# Interface mutations in a minibinder against ESAT-6-like protein

The target was an ESAT-6-like protein.

Target sequence: MSDGQFTVTAQEMMDFAGKIETAIGQIEQERSALQTTVDNITGGWKGQAADAYKSLQTQVNEDVKKLKESLTAIKHAIELTTKHYASAEEEQKSLFGPQG

Starting minibinder: QTEKERLIAYLERMKKRVKELFSTGDPEEGELVKIVDKNLDYFEERLEKKPDNPLVLAFLAADIKILFEAFDEFLELLKAPKQ

The predicted pose of the binder on its target:
Amino acid sequence: MSDGQFTVTAQEMMDFAGKIETAIGQIEQERSALQTTVDNITGGWKGQAADAYKSLQTQVNEDVKKLKESLTAIKHAIELTTKHYASAEEEQKSLFGPQG
Amino acid sequence: QTEKERLIAYLERMKKRVKELFSTGDPEEGELVKIVDKNLDYFEERLEKKPDNPLVLAFLAADIKILFEAFDEFLELLKAPKQ
Repeated sequence: MSDGQFTVTAQEMMDFAGKIETAIGQIEQERSALQTTVDNITGGWKGQAADAYKSLQTQVNEDVKKLKESLTAIKHAIELTTKHYASAEEEQKSLFGPQG
Repeated sequence: QTEKERLIAYLERMKKRVKELFSTGDPEEGELVKIVDKNLDYFEERLEKKPDNPLVLAFLAADIKILFEAFDEFLELLKAPKQ
């Protein structure tokens, strides 16, 4: 019918959404590992050296927050696109099937 | 410094691709792309203000590469018909 502009399957879109979810998890694991390392190095002590490490971790946490927000937005866009493909596929089945 | 320049080039390429999507894309997807564009400005400003700490730069580089790869792959899925 009229589908020459978008031929990517819903399966490929969902596979990519899964890859985004995995990337978000990996980023969080790296952030958490860094947080643990900073906590171990500072051992809960206080002072300018401890504050400098905690400030560095705060910066990394904020950067990771922005990254996760961006990846989530991309994943959401993929999910919306996949929904559109699923609807188009269902419409094609209706056209093909009723009198078949 | 060379790493900083490379990261800025990644960010500029992503910003250009985001603008192209805005000019031709679905309005609903456009809203999500605006979030990405705003956060690209954030990362660029981060690089400009704090170029000297090698640990911070390393984490920022990894974050930017992950975002670039995800966004680039998303654009490729939207652009090409599947054969």

All structures and binding outcomes described here are computed predictions, with no affinity measurements behind them.

## Helix 2 and the start of helix 3

The first variant changed binder tyrosine 42 to valine and ranked far worse than the starting design, which remained the running best. From helix 2, Tyr42 had lain against target Asp63 and Lys66 and formed a hydrogen bond with Asp63. The variant could not be placed reliably on the target, so its contacts are unknown. A short, branched valine probably cannot cover the surface that an aromatic ring reaches, and it is also less suited to a helix.

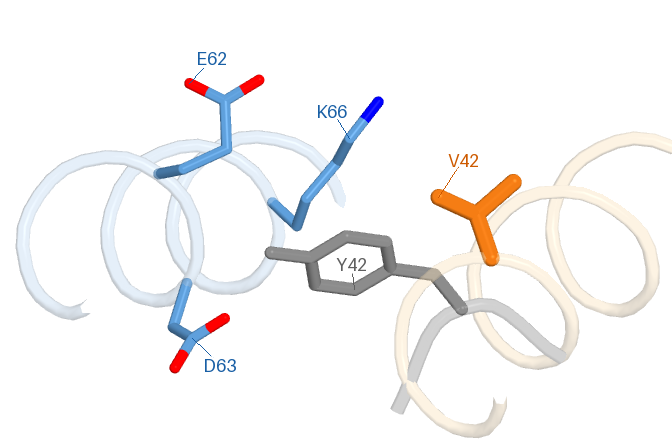
Tyrosine 42 to valine, overlaid on the earlier pose near target Glu62, Asp63 and Lys66, with the old side chain gray, the new one orange and target residues blue. These views use one predicted model apiece and draw its polar contacts as dashes; a bond that most other predictions lack is treated as absent in the text.

Mutating binder valine 56 to alanine, early in helix 3, was predicted to strengthen binding, and this variant became the running best. Val56 had rested against target Leu56, whereas Ala56 only grazed Leu56 and Gln59. Farther along the helix, binder Ile66 gained contact with target Leu67. The smaller residue may have let helix 3 settle more comfortably, and alanine's preference for helices may also have helped.

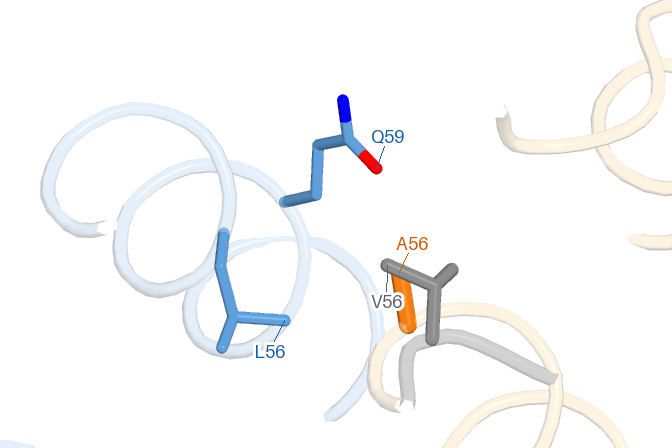
Valine 56 to alanine, beside target Leu56 and Gln59.

## The hydrophobic face of the two helices

The next variant combined four binder mutations: leucine 32 to arginine, valine 36 to lysine, phenylalanine 59 to tyrosine and leucine 60 to lysine. It scored far below the running best and was discarded. On helix 2, Leu32 had contacted target Ala73, His76 and Ala77, and Val36 had met Ser70 and Ile74. On helix 3, Phe59 had sat against target Leu34 and Val60, while Leu60 only brushed Asp63. No dependable binding arrangement emerged. Adding positive charges and a hydroxyl to a largely nonpolar face could be costly, but no single mutation could be blamed.

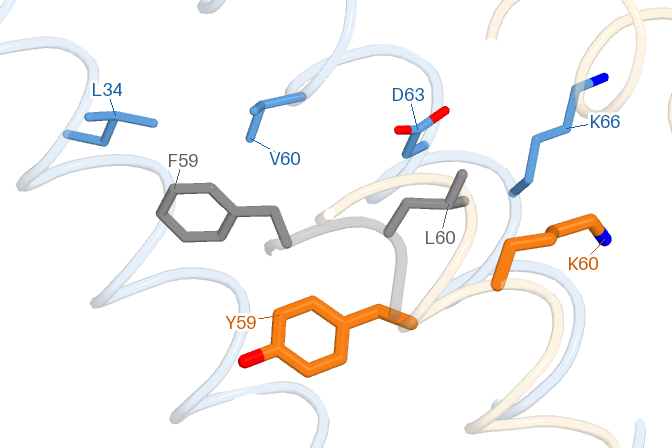
Phenylalanine 59 to tyrosine and leucine 60 to lysine, overlaid on the earlier pose with target Leu34, Val60, Asp63 and Lys66.

Binder aspartate 26 to asparagine, phenylalanine 43 to leucine, alanine 70 to glutamate and phenylalanine 74 to leucine were then tried together. The predicted loss was large, and none was kept. Asp26, in a loop, had been at the fringe near target His84. Phe43 had covered target Asp63, Lys66 and Leu67, and Phe74 had nestled among Phe16, Ile74, Ala77 and Ile78. Ala70 had lightly touched target Phe16, Ile20, Leu71 and Ile74. The variant's position on the target was uncertain. Either the smaller leucines or a carboxylate in those oily surroundings might have been responsible.

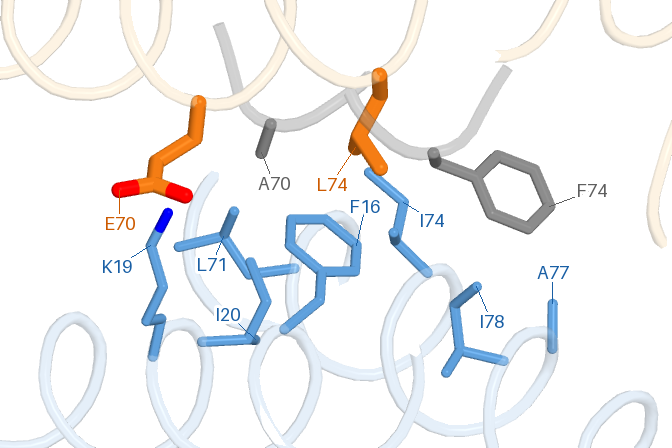
Phenylalanine 74 to leucine and alanine 70 to glutamate, overlaid on the earlier pose among target Phe16, Lys19, Ile20, Leu71, Ile74, Ala77 and Ile78.

## Contacts along target residues 62 to 77

With binder phenylalanine 43 to alanine alone, the modelled interface deteriorated sharply, and the running best stood. Ala43 made no consistent contact in place of the ring's packing against target Asp63, Lys66 and Leu67, and the binder shifted. Although binder Leu67 reached target Leu71, binder Tyr42 lost its packing with Glu62 and Asp63, and binder Phe74 left Ile74. The ring at 43 therefore appeared to keep distant parts of the interface in register.

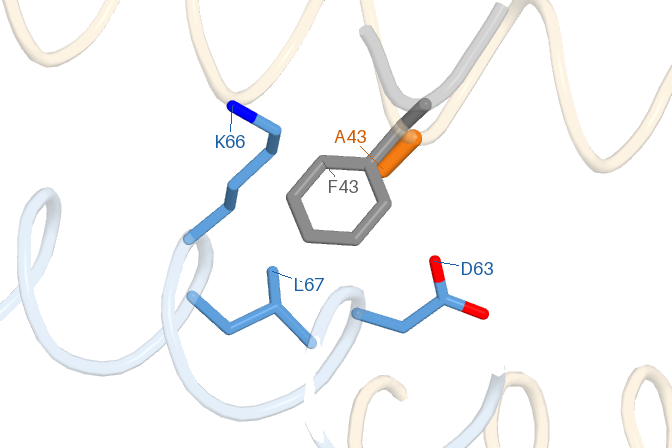
Phenylalanine 43 to alanine, facing target Asp63, Lys66 and Leu67.

Shortening binder isoleucine 35 to valine was predicted to weaken binding and was not retained. Both side chains met target Ala73 from helix 2, so the contacts did not explain the loss. Isoleucine's extra carbon may fill the space over this small target residue more completely.

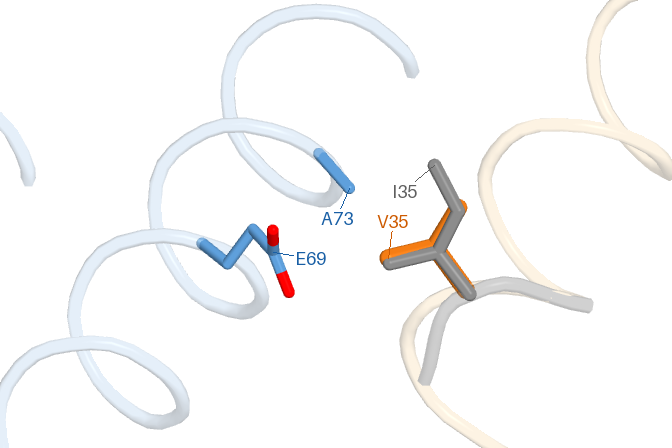
Isoleucine 35 to valine, near target Glu69 and Ala73.

The binder mutation leucine 60 to isoleucine ranked worse and was set aside. Ile60 pressed more closely on target Asp63 than Leu60 had. Elsewhere, binder Phe22, Glu28 and Leu67 picked up target Ala77, Leu80 and Leu71, respectively. However, the hydrogen bond from binder Glu29 to target Thr81 disappeared, as did the contact of binder Ile66 with target Leu67. Branching close to the backbone may have nudged helix 3 into a less favorable fit.

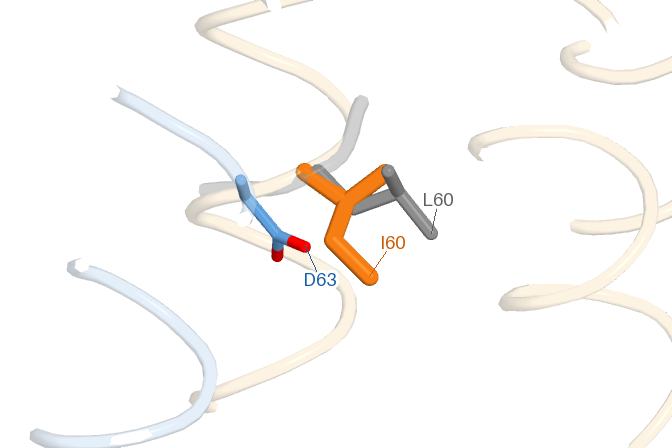
Leucine 60 to isoleucine, beside target Asp63.

Changing binder phenylalanine 43 to tyrosine left predicted binding about the same, so phenylalanine stayed. The ring still covered target Asp63, Lys66 and Leu67, and Tyr43 added hydrogen bonds to the backbone of Asp63 and Leu67. Meanwhile, binder Glu73 lost a salt bridge to target Lys19, and binder Phe74 lost contact with target Phe16. These changes may have offset each other, with the retained ring providing what mattered most.

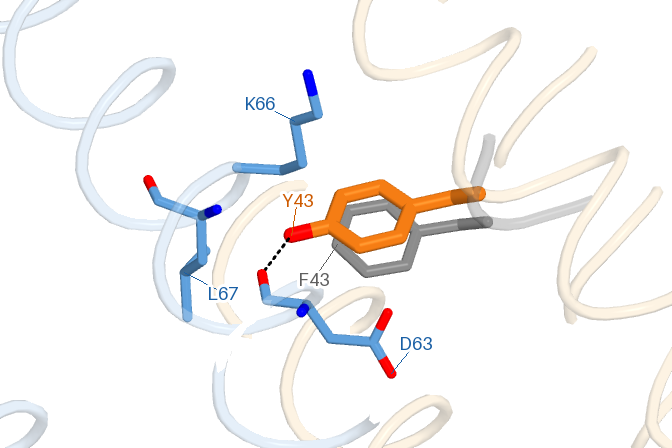
Phenylalanine 43 to tyrosine, against target Asp63, Lys66 and Leu67.

Binder phenylalanine 71 to tyrosine, on helix 3, scored below the running best and was dropped. Either ring lay against target Ile74. Binder Glu28 gained contact with target Leu80, but binder Ile66 came away from target Leu67. The hydroxyl found no hydrogen-bonding partner on the target, and its polarity may have been unwelcome beside the nonpolar Ile74.

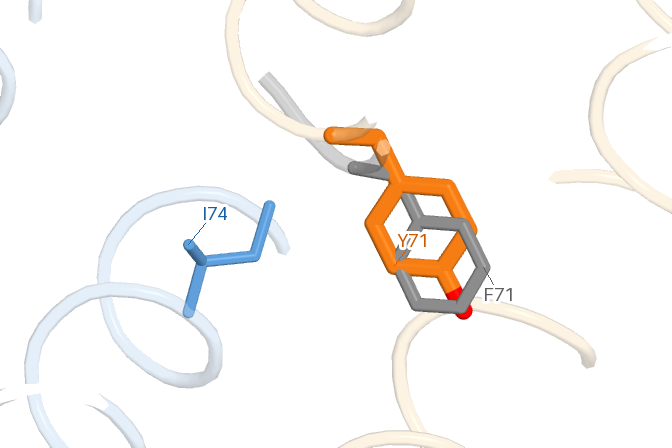
Phenylalanine 71 to tyrosine, next to target Ile74.

Mutating binder leucine 32 to glutamate produced a large predicted gain and a new running best. From the start of helix 2, Glu32 kept the leucine's contacts with target Ala73, His76 and Ala77. The preceding binder loop also engaged more closely: Glu28 rested on target His84 and formed a hydrogen bond with it, and Glu29 reached target Ala77. Glutamate may suit this position because its methylene groups can lie against the alanines while its carboxylate stays near histidine and water.

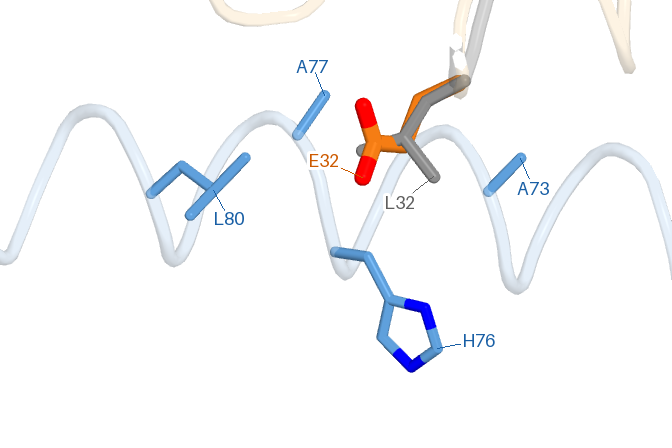
Leucine 32 to glutamate, with target Ala73, His76, Ala77 and Leu80.

## The middle of helix 3 and its neighbors

A further variant carried binder glutamate 28 to threonine, phenylalanine 43 to lysine, leucine 67 to tyrosine and phenylalanine 71 to valine. It ranked far worse and was rejected. The original residues had supplied the loop's hydrogen bond to target His84, the ring over Asp63, Lys66 and Leu67, and helix 3 contacts with Ser70 and Ile74. The new complex was too uncertain to interpret. Losing the ring at 43 was a plausible cause, given the alanine result, but the other mutations could also have contributed.

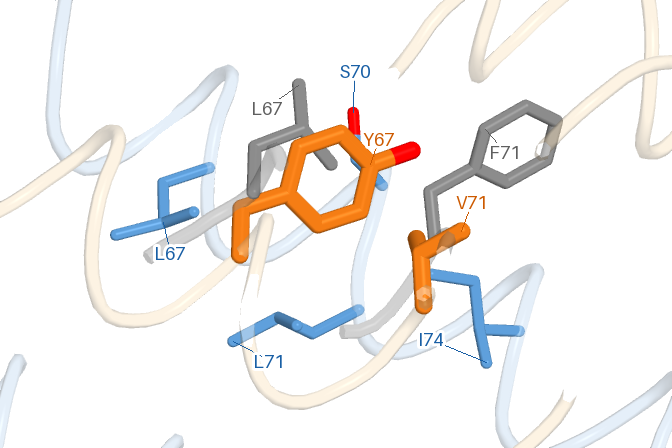
Leucine 67 to tyrosine and phenylalanine 71 to valine, overlaid on the earlier pose with target Leu67, Ser70, Leu71 and Ile74.

Binder isoleucine 66 to valine made little difference to the ranking and was not carried forward. Ile66 had touched target Ile27 and Leu67, whereas Val66 met Leu71, and binder Ile35 gained contact with target Glu69. This nonpolar patch seemed able to offer either branched side chain a comparable partner.

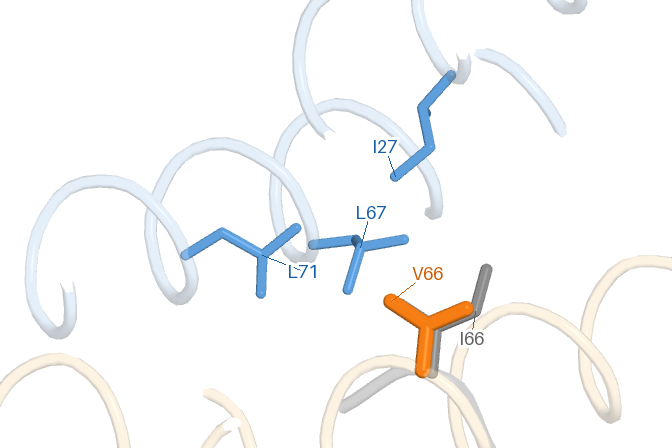
Isoleucine 66 to valine, among target Ile27, Leu67 and Leu71.

## The ends of the interface

Binder tyrosine 42 to phenylalanine, aspartate 72 to arginine, proline 81 to alanine and lysine 82 to histidine were introduced together. The modelled interface improved, and all four entered the running best. Phe42 kept the ring against target Glu62, Asp63 and Lys66 without the hydrogen bond to Asp63, while binder Arg46 gained a salt bridge to Glu62. At the end of helix 3, Pro81 had only skimmed target Thr9, whereas Ala81 settled against Met13. His82 gave up the lysine's contact with target Tyr85, and neither residue at 72 engaged the target consistently. Removing proline may have steadied the helix, but the gain could not be assigned to one mutation. The hydroxyl at 42 was dispensable in this combination.

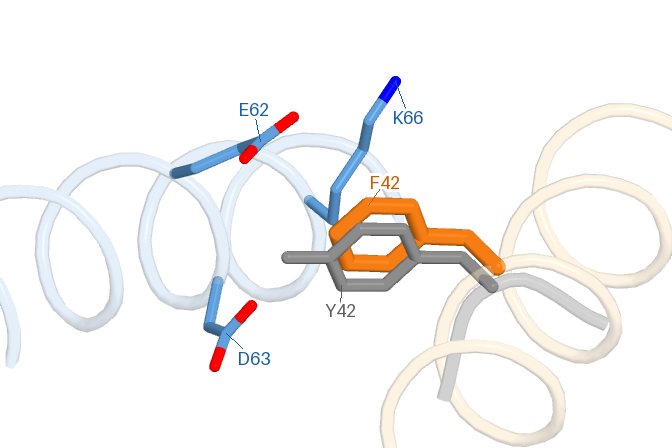
Tyrosine 42 to phenylalanine, against target Glu62, Asp63 and Lys66.

The following variant combined binder asparagine 53 to tyrosine, alanine 56 to valine, leucine 60 to isoleucine and alanine 81 to leucine. It was predicted to weaken binding greatly, leaving the running best unchanged. Loop residue Asn53 had made glancing contact with target Leu56, as had Ala56 with Leu56 and Gln59, and Leu60 with Asp63. Ala81 had rested on target Met13. No trustworthy complex was obtained. Val56 and Ile60 had each been less favorable in earlier comparisons, and added bulk at 53 or 81 may have compounded the effect.

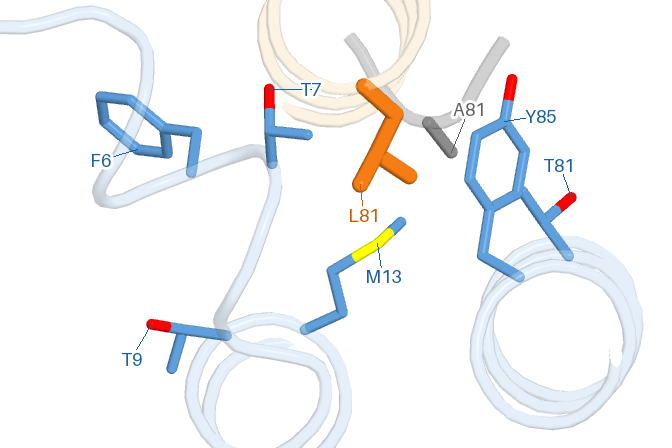
Alanine 81 to leucine, overlaid on the earlier pose near target Phe6, Thr7, Thr9, Met13, Thr81 and Tyr85.

Binder glutamate 29 to alanine, proline 51 to aspartate, glutamate 73 to valine and leucine 77 to glutamine together gave a predicted loss and were not adopted. Ala29 still touched target Ala77 but lacked the hydrogen bond to Thr81, and Asp51 lost the proline's faint contact with Gln59. Val73 stayed against target Phe16 without the salt bridge to Lys19. Leu77 had fitted among target Glu12, Met13, Phe16 and Ile78, whereas Gln77 packed only with Met13 and formed a hydrogen bond to the Glu12 backbone. Binder Phe74 and Ala81 also separated from target Phe16 and Met13, respectively. Both the polar losses and the looser packing probably mattered, though their effects were not separated.

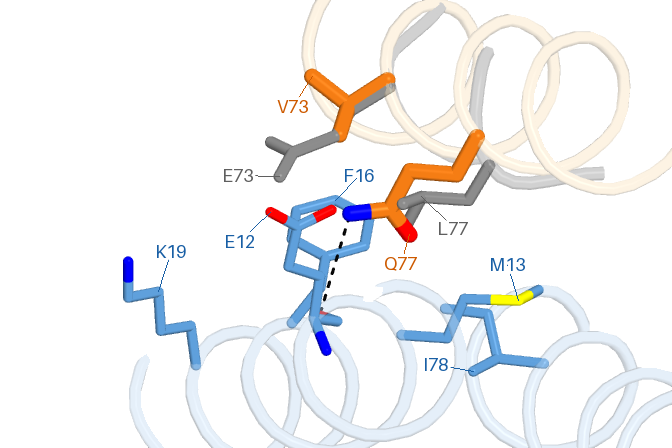
Leucine 77 to glutamine and glutamate 73 to valine, with target Glu12, Met13, Phe16, Lys19 and Ile78.

Binder leucine 55 to tyrosine, at the start of helix 3, scored about level with the running best and was not kept. Leu55 had packed with target Leu56, which Tyr55 only grazed, while binder Glu28 gained contact with target Leu80. This peripheral position appeared to tolerate the larger ring without benefiting from it.

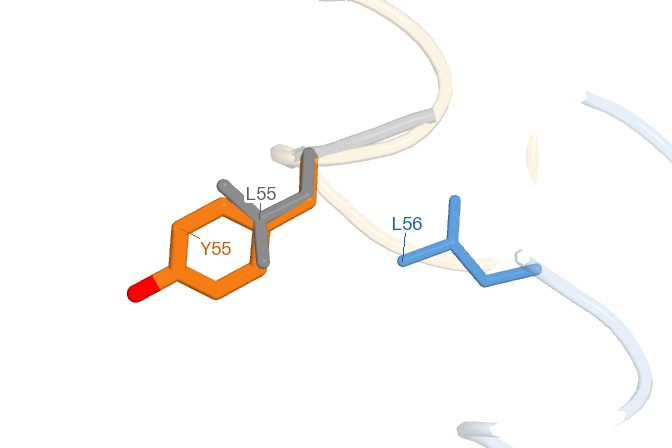
Leucine 55 to tyrosine, beside target Leu56.

## The whole interface

The best design overall carried leucine 32 to glutamate, tyrosine 42 to phenylalanine, valine 56 to alanine, aspartate 72 to arginine, proline 81 to alanine and lysine 82 to histidine. It ranked far better than the starting design, and its interface was predicted with confidence.

Final minibinder: QTEKERLIAYLERMKKRVKELFSTGDPEEGEEVKIVDKNLDFFEERLEKKPDNPLALAFLAADIKILFEAFREFLELLKAAHQ

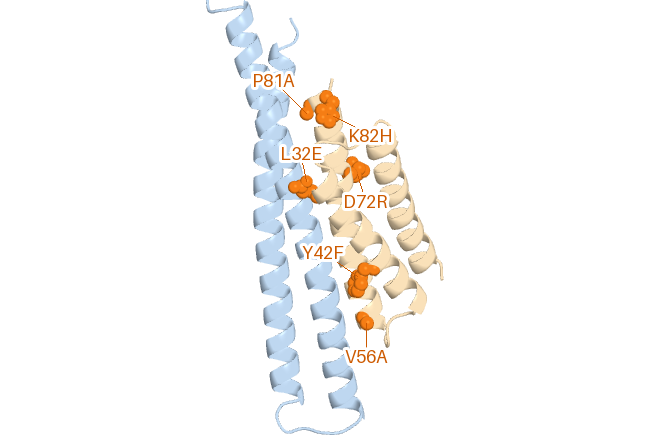
The final complex, with the target pale blue, the binder pale orange and side chains that differ from the start shown as orange spheres.

The predictions favored a binder with a continuous nonpolar face. Along helix 3, binder Phe59 met target Leu34, Leu56 and Val60, binder Ile66 met Ile27 and Leu67, and binder Phe71, Phe74 and Leu77 covered the patch formed by target Met13, Phe16, Ile74 and Ile78. On helix 2, aromatic rings were favored at binder positions 42 and 43, over target residues 62 to 67, with either phenylalanine or tyrosine accommodated. Isoleucine was preferred to valine at 35, alanine to valine at 56, and leucine to isoleucine at 60, while positions 55 and 66 allowed some latitude.

Polar residues bordered this face. The largest predicted gain came from binder Glu32, which formed a hydrogen bond with target His76 in the final model. That model also had hydrogen bonds from binder Glu29 to target Thr81 and from binder Asn39 to Lys66, Glu69 and Ser70. Salt bridges joined binder Arg46 to target Glu62 and Asp63, and binder Glu73 to target Lys19, although none of these polar residues other than Glu32 was examined through a single mutation.

The predictions argued against small side chains at binder positions 42 and 43, a hydroxyl on the ring at 71, and β-branched residues at 56 and 60. Less conclusively, because the mutations came in groups, they also disfavored charged or polar side chains within the hydrophobic face, at positions such as 36, 70 and 77.